The target is a bacterial acylphosphatase, a small enzyme that hydrolyses acyl phosphates. The site spans a glycine-rich loop, the start of the following helix, and neighbouring strands and loops.

Target sequence: MGEQSFVVRVWGLVQGVGFRYFTRERALQLGLRGHAYNLEDGSVEILICGPEQSVQMMLGWLERGPRTAEVTRMEYEVAPPPKGSGFHTN

Starting minibinder, 64 residues: RKYSPEELALAAEYFREFAREVIREERERGASPEEIREELEQNHEDFVRIGGDPKFLREILEEQ

Computed backbone of the complex, before any changes:
Amino acid sequence: MGEQSFVVRVWGLVQGVGFRYFTRERALQLGLRGHAYNLEDGSVEILICGPEQSVQMMLGWLERGPRTAEVTRMEYEVAPPPKGSGFHTN
Amino acid sequence: RKYSPEELALAAEYFREFAREVIREERERGASPEEIREELEQNHEDFVRIGGDPKFLREILEEQ
Repeated sequence: MGEQSFVVRVWGLVQGVGFRYFTRERALQLGLRGHAYNLEDGSVEILICGPEQSVQMMLGWLERGPRTAEVTRMEYEVAPPPKGSGFHTN
Repeated sequence: RKYSPEELALAAEYFREFAREVIREERERGASPEEIREELEQNHEDFVRIGGDPKFLREILEEQ
């Protein structure tokens, strides 16, 4: 069973519009753990960890984000998995 | 970063849509009115931080 872990960063109109809420909901639907944290520069950091197929589906979803957000730039890279369970927001 | 008036207008539209969806989904899930308000208040703090109107959530809830 292959597990993947990525840290993702998204820019755009992504704070103050419910982005972290919908990201958590989607991650939990896919059985992923990690977090979605607002950063001070207006971007959001998302850590996702779980089964390869679920992680790949989540990466595809994050390129557009929820309909209440405007994702204009996304970057991601392999990252250490989170130590705990669940999907957290700050 | 600074948000333009056009960006803030769009963010307000998005926050309203987000709030409606949270209310609908969380009521279906059996969340209490207080649990729903708490979720919306956390996200509304972000909206205010980017320059949104601090009274906007109250206005949305009154539209219910």

All structures and binding changes here come from computational prediction, not from laboratory measurement. Substitutions are always in the binder, and target residues are marked as such. Each mutant is made from the current lead, initially the starting design.

A11 in the binder's first helix rests against target L13, and F47 in its second helix against target G16. Would you expect A11M with F47S to loosen the binder's hold? Yes, the predicted hold loosens greatly. No reliable bound arrangement emerges, so crowding by methionine and loss of the aromatic ring both remain possible causes.

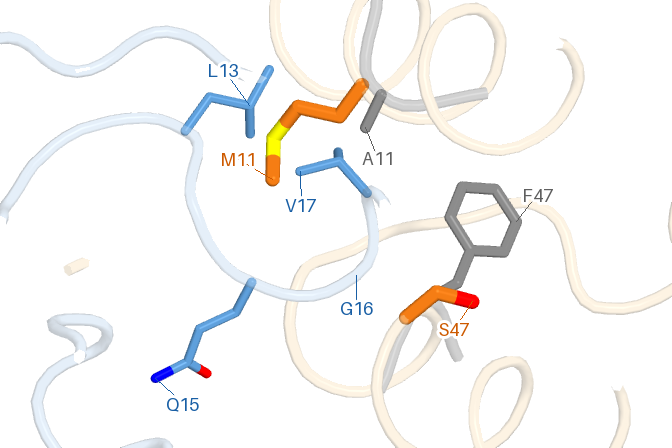
A11M and F47S laid onto the earlier pose near target L13, Q15, G16 and V17, with old side chains gray, new ones orange and target residues blue. In every panel, a dashed line is a polar contact in that particular model; some don't hold up in repeat predictions, and the text doesn't count them.

N43, in the second helix, grazes target G16, G18 and Y21. Is complex formation favoured or disfavoured by N43H? Neither, by prediction, so the lead stays. Histidine packs against target Y21, but binder E39 loses its salt bridge to target R24, perhaps cancelling the gain.

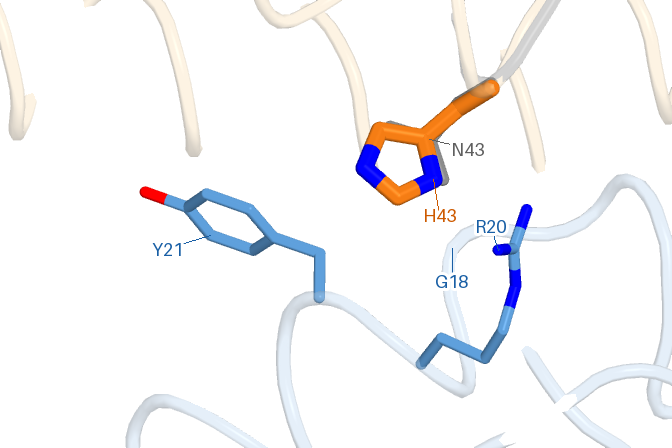
N43H beside target G18, R20 and Y21.

Y14, in the first helix, lies across target L13, V17, T68, A69 and E70, hydrogen-bonding to the last. D46, in the second, pairs with target R20 and hydrogen-bonds to target N38. Is binding diminished by Y14G with D46E? Yes, predicted binding falls. Glutamate keeps both partners and reaches the target G16 backbone, while glycine hardly meets the target, making the missing ring the likelier cause.

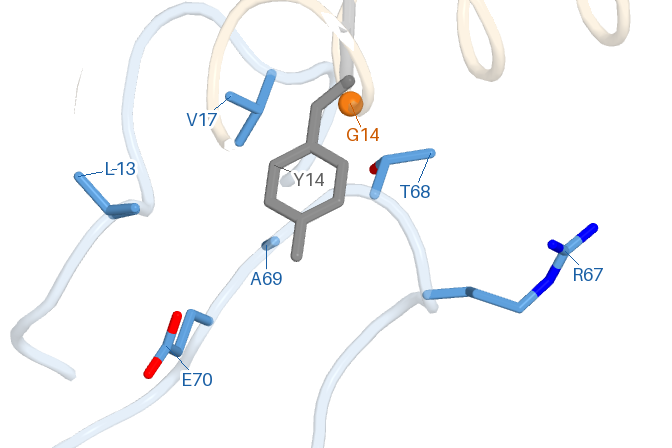
Y14G near target L13, V17, T68 and E70.

F18, in the first helix, sits among target V17, G18, Y21, F22 and T68. Is F18W likely to harm binding? Yes, the predicted harm is large. Tryptophan loses target V17, and binder Y14 loses target E70, suggesting that the larger ring fits poorly and unsettles its neighbour.

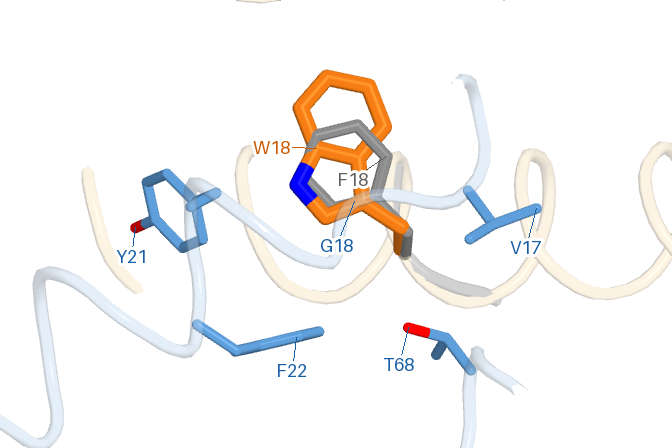
F18W among target V17, G18, Y21, F22 and T68.

R29, late in the first helix, forms a salt bridge with target E25. Would you expect R29K to loosen the hold? No, the modelled hold is about the same, and arginine stays. Lysine makes the same bridge, so either positive side chain seems to serve.

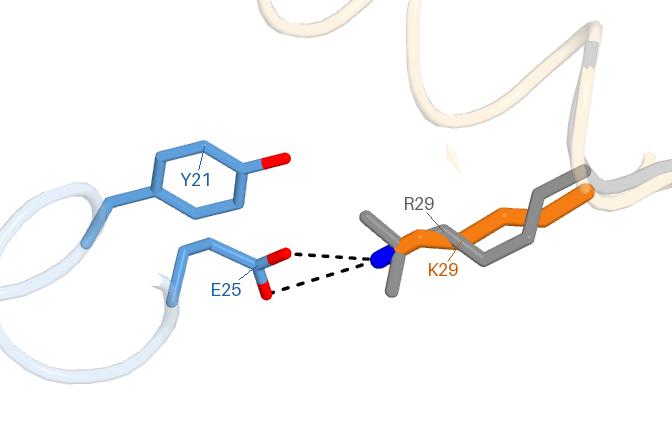
R29K near target Y21 and E25.

D46 offers its carboxylate to target R20 and N38. Is complex formation favoured or disfavoured by D46F? It is strongly disfavoured in the prediction, with no dependable placement of the binder. A plausible reason is that phenylalanine can replace neither the salt bridge nor the hydrogen bond.

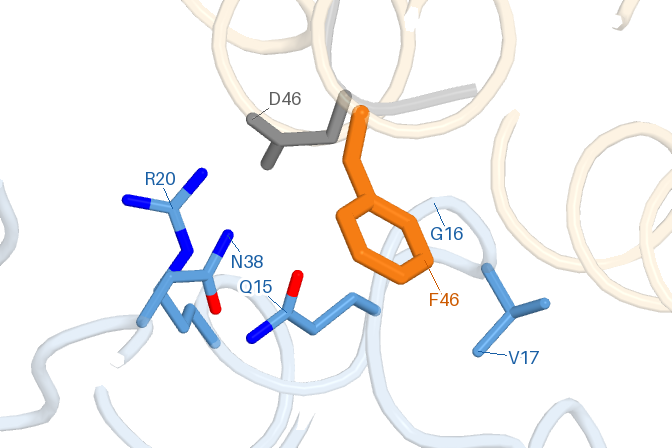
D46F laid onto the earlier pose near target G16, R20 and N38.

Binder E25, in the first helix, lies close to a glutamate with the same number, target E25. Is binding diminished in the E25L mutant? No, predicted binding is enhanced, and this becomes the current lead. Leucine only brushes target Y21 and F22, so the gain probably owes more to relieved charge repulsion than to new packing.

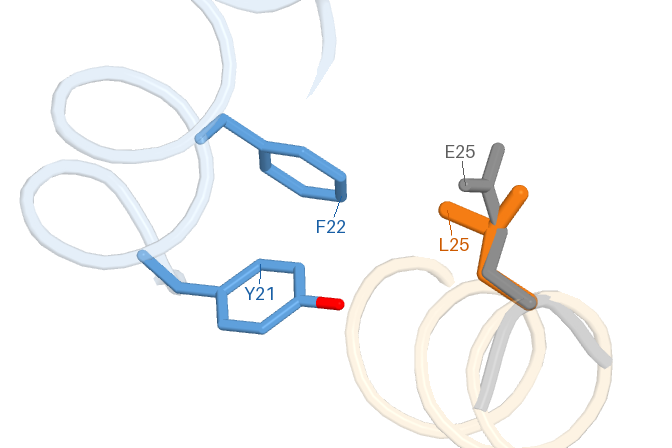
E25L beside target Y21 and F22.

In this lead, N43 lightly touches target G16, G18 and R20. Is N43H likely to harm binding here? No, it is predicted to be neutral and is not kept. Again histidine meets target Y21 while binder E39 loses its bridge to target R24, an apparently even trade.

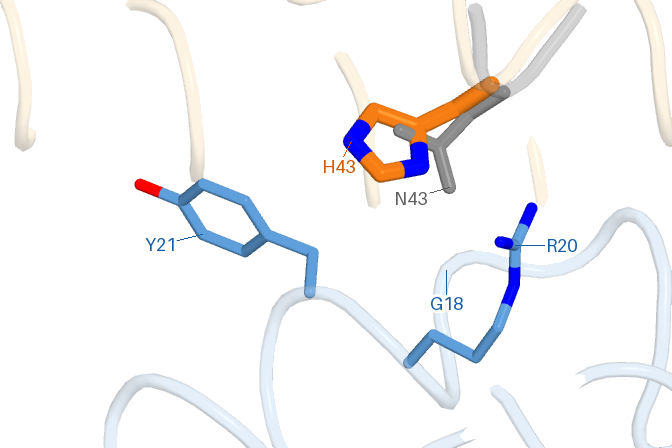
N43H near target G18, R20 and Y21.

F18 now contacts target V17, G18, Y21 and F22, while R49 in the second helix skims target N38. Would you expect F18L with R49Y to loosen the hold? Yes, the computed hold loosens sharply, leaving no trustworthy pose. Losing the well-seated phenyl ring is the natural suspect, although the tyrosine may contribute.

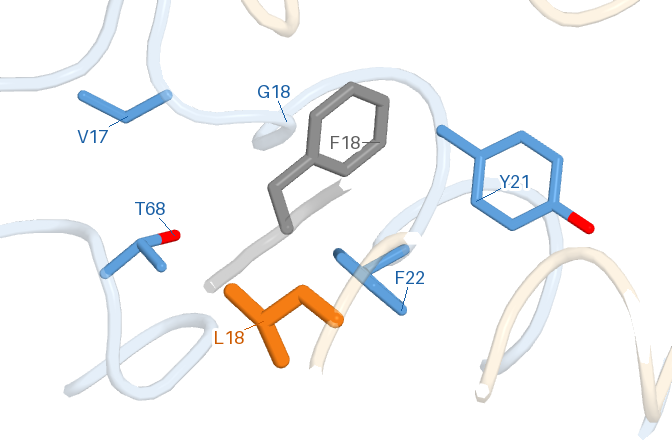
F18L among target V17, G18, Y21, F22 and T68.

L10, in the first helix, leans on target L13, and binder L25 brushes target Y21 and F22. Is complex formation favoured or disfavoured by L10I with L25Q? The prediction disfavours it. Isoleucine still meets target L13, but binder A11 no longer does, and glutamine makes only faint contacts. Either the altered branching or the added polarity could be responsible.

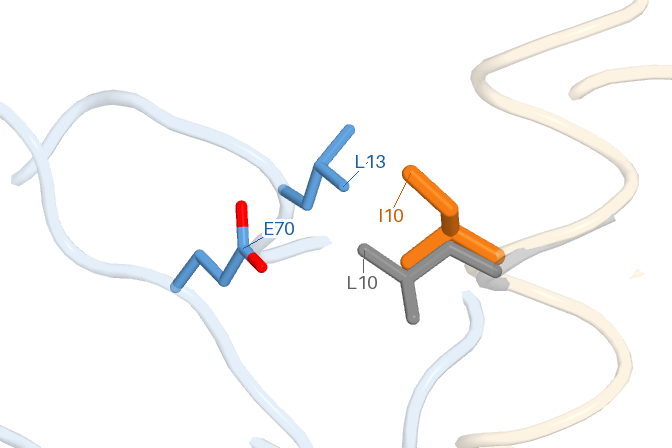
L10I near target L13 and E70.

E17 and E21, in the first helix, both form salt bridges with target R67 and touch target T68 and F22, respectively. Is binding diminished by E17Q with E21L? Yes, modelled binding declines. The contacts with target T68 and F22 survive but both bridges vanish, suggesting that the arginine wants an acidic partner.

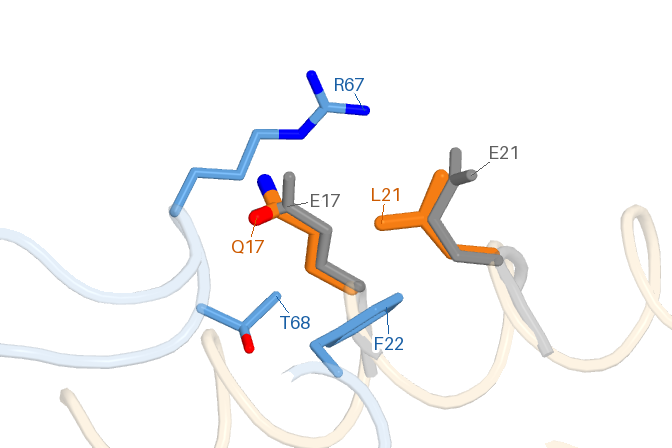
E17Q and E21L beside target F22, R67 and T68.

Y14 spans the patch from target L13 to E70, and binder E21 engages target F22 and R67. Is Y14D with E21Q likely to harm binding? Yes, severe harm is predicted. Aspartate retains only target V17 and T68, and glutamine loses the bridge to target R67. Reduced packing and lost charge pairing may both count.

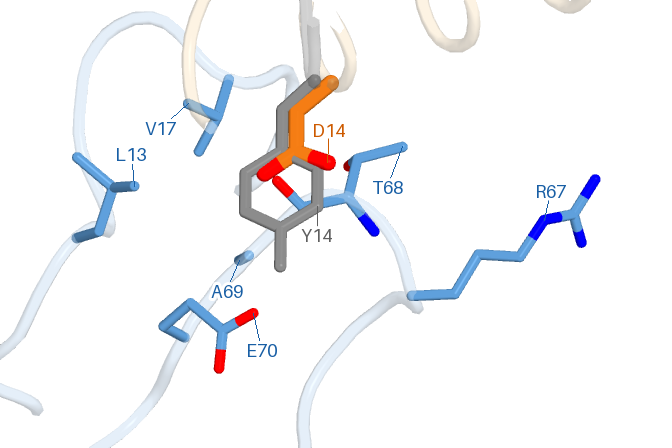
Y14D near target L13, V17, T68 and E70.

V22, in the first helix, presses on target Y21, while N43 grazes target G16, G18 and R20. Would you expect V22A with N43H to loosen the hold? No, the predicted hold tightens, and both join E25L in the current lead. Alanine and histidine each contact target Y21, though binder E39 again loses its bridge. Since N43H alone is predicted to be neutral, alanine seems to make the difference, by itself or by letting the tyrosine settle against histidine.

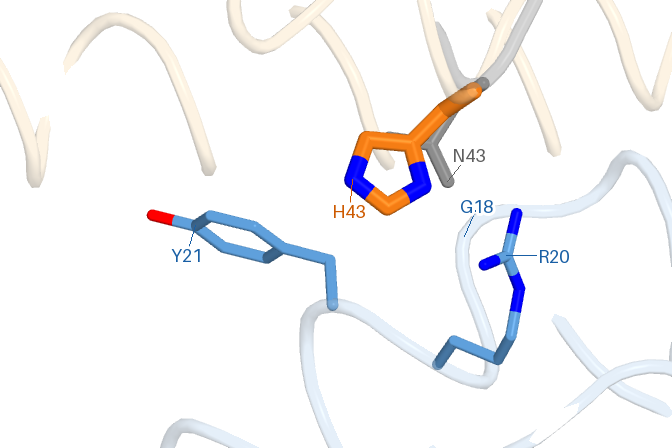
N43H with target G18, R20 and Y21.

A22 touches target Y21, and binder E26, a turn further along, hydrogen-bonds to that tyrosine while lying near target E25. Is complex formation favoured or disfavoured by A22V with E26A? It is computed to be disfavoured. Valine still meets target Y21, but A26 has no stable contact, and binder R29, E39 and D46 each lose an interaction. Restored bulk, the missing hydrogen bond or both may shift the helices.

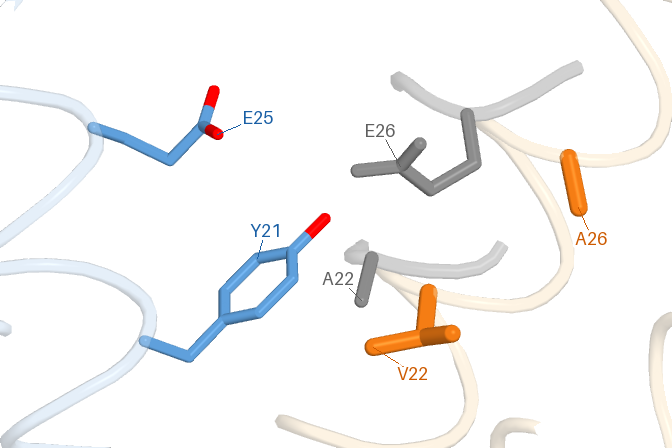
A22V and E26A near target Y21 and E25.

E17 pairs with target R67, and binder H43 rests on target Y21. Is binding diminished by E17R with H43D? Yes, it is predicted to weaken. Arginine trades the salt bridge for a backbone hydrogen bond. Aspartate leaves the tyrosine for the backbone of target V17 and G18, while binder F47 and I50 lose their packing on that loop. The new polar contacts apparently fail to repay these losses.

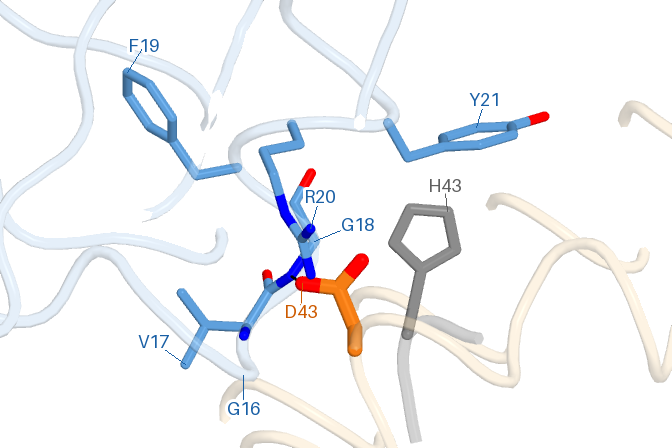
H43D beside target G16 through Y21.

Binder L10 and F47 lean on target L13 and G16, respectively. Is L10K with F47D likely to harm binding? Yes, the modelled damage is large. Lysine leaves target L13 for a salt bridge with target E70, and aspartate scarcely reaches target G16. One new charge pair seems a poor exchange for two nonpolar contacts, though the effects of the two substitutions cannot be separated.

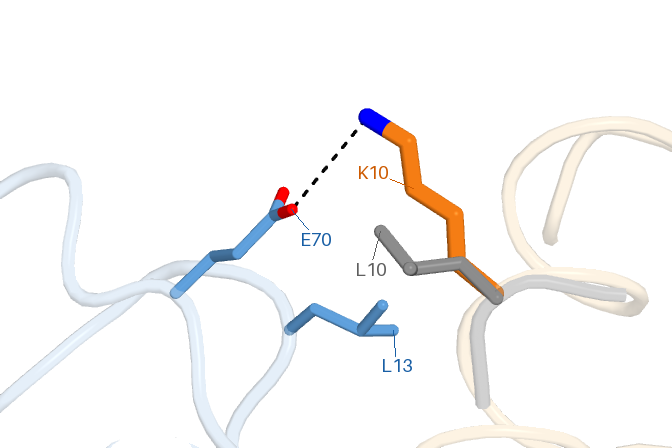
L10K near target L13 and E70.

E39, in the second helix, lies against target Y21. Would you expect E39I to loosen the hold? No, the predicted hold is about the same, and glutamate stays. Isoleucine touches the same ring, suggesting that this contact needs no charge.

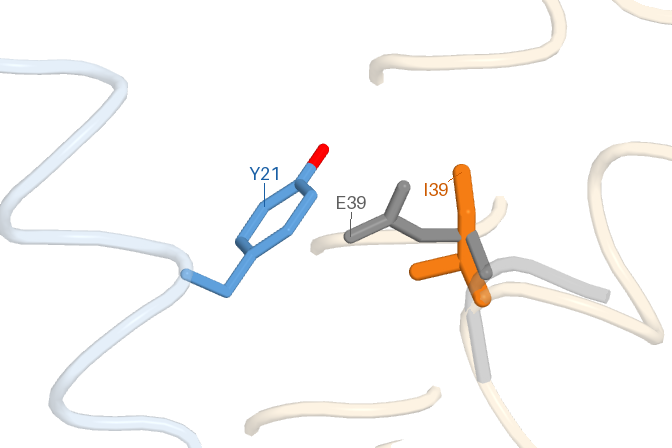
E39I beside target Y21.

Y14 covers target L13, V17, T68, A69 and E70, while binder E26 hydrogen-bonds to target Y21 close to target E25. Is complex formation favoured or disfavoured by Y14L with E26R? It is predicted to be strongly disfavoured. Leucine loses target A69 and E70, including the hydrogen bond. Arginine keeps the bond to target Y21 and pairs with target E25, but approaches the positive target R24. The missing tyrosine, the new repulsion or both may outweigh the added bridge.

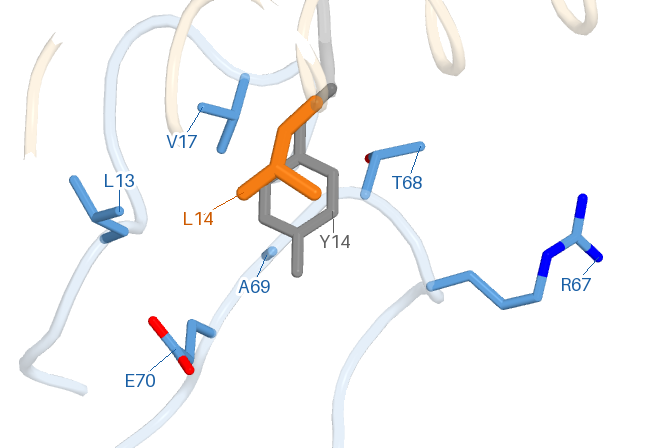
Y14L near target L13, V17, T68, A69 and E70.

Y14 occupies that same broad patch, and binder L25 skims target Y21 and F22. Is binding diminished by Y14D with L25M? Yes, computed binding drops. Methionine settles against target Y21 and E25, but aspartate again holds only target V17 and T68. The likelier cause is the loss of the ring and its hydrogen bond, since every mutant lacking Y14 is predicted to bind less well, although each also carries a second substitution.

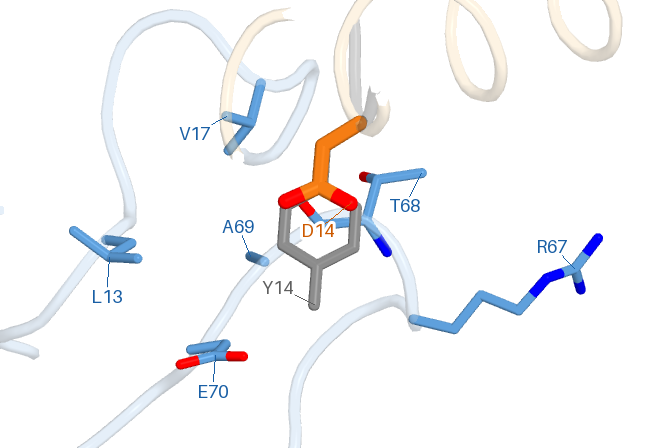
Y14D near target L13, V17, T68, A69 and E70.

The best design overall carries V22A, E25L and N43H. It is predicted to bind better than the starting design, with a confidently modelled interface.

Final sequence: RKYSPEELALAAEYFREFAREAIRLERERGASPEEIREELEQHHEDFVRIGGDPKFLREILEEQ

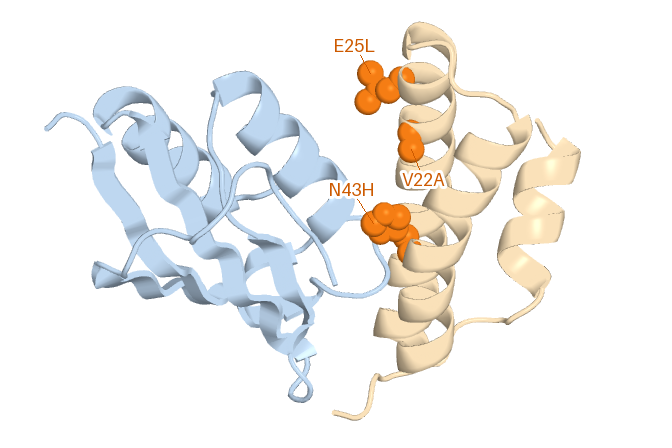
The whole final complex, with the target pale blue, the binder pale orange, and the V22A, E25L and N43H side chains as orange spheres.

Against this target, the predictions favour two aromatic anchors on the binder's first helix. Tyrosine at position 14 covers the patch around target L13 and hydrogen-bonds to target E70, while phenylalanine at 18 fits among target V17, G18, Y21 and F22, where tryptophan does not serve. Nonpolar side chains at binder 10, 11 and 47 appear to support them against target L13 and G16, though that evidence comes only from paired substitutions. Around target Y21, the favoured binder combination is a small alanine at 22, histidine at 43 and leucine at 25, with E26 retained as a hydrogen-bond partner.

The predictions also favour matched charges around these anchors: an acid at binder 46 for target R20 and N38, and acids at binder 17 and 21 near target R67. Binder position 29 accepts arginine or lysine opposite target E25, and position 39 accepts glutamate or isoleucine. The changes to avoid, by prediction, are replacing either anchor, putting a small polar residue at 47 or a bulky nonpolar one at 46, removing the acids that face target R67, and setting an acid at binder 25 beside the target's own glutamate.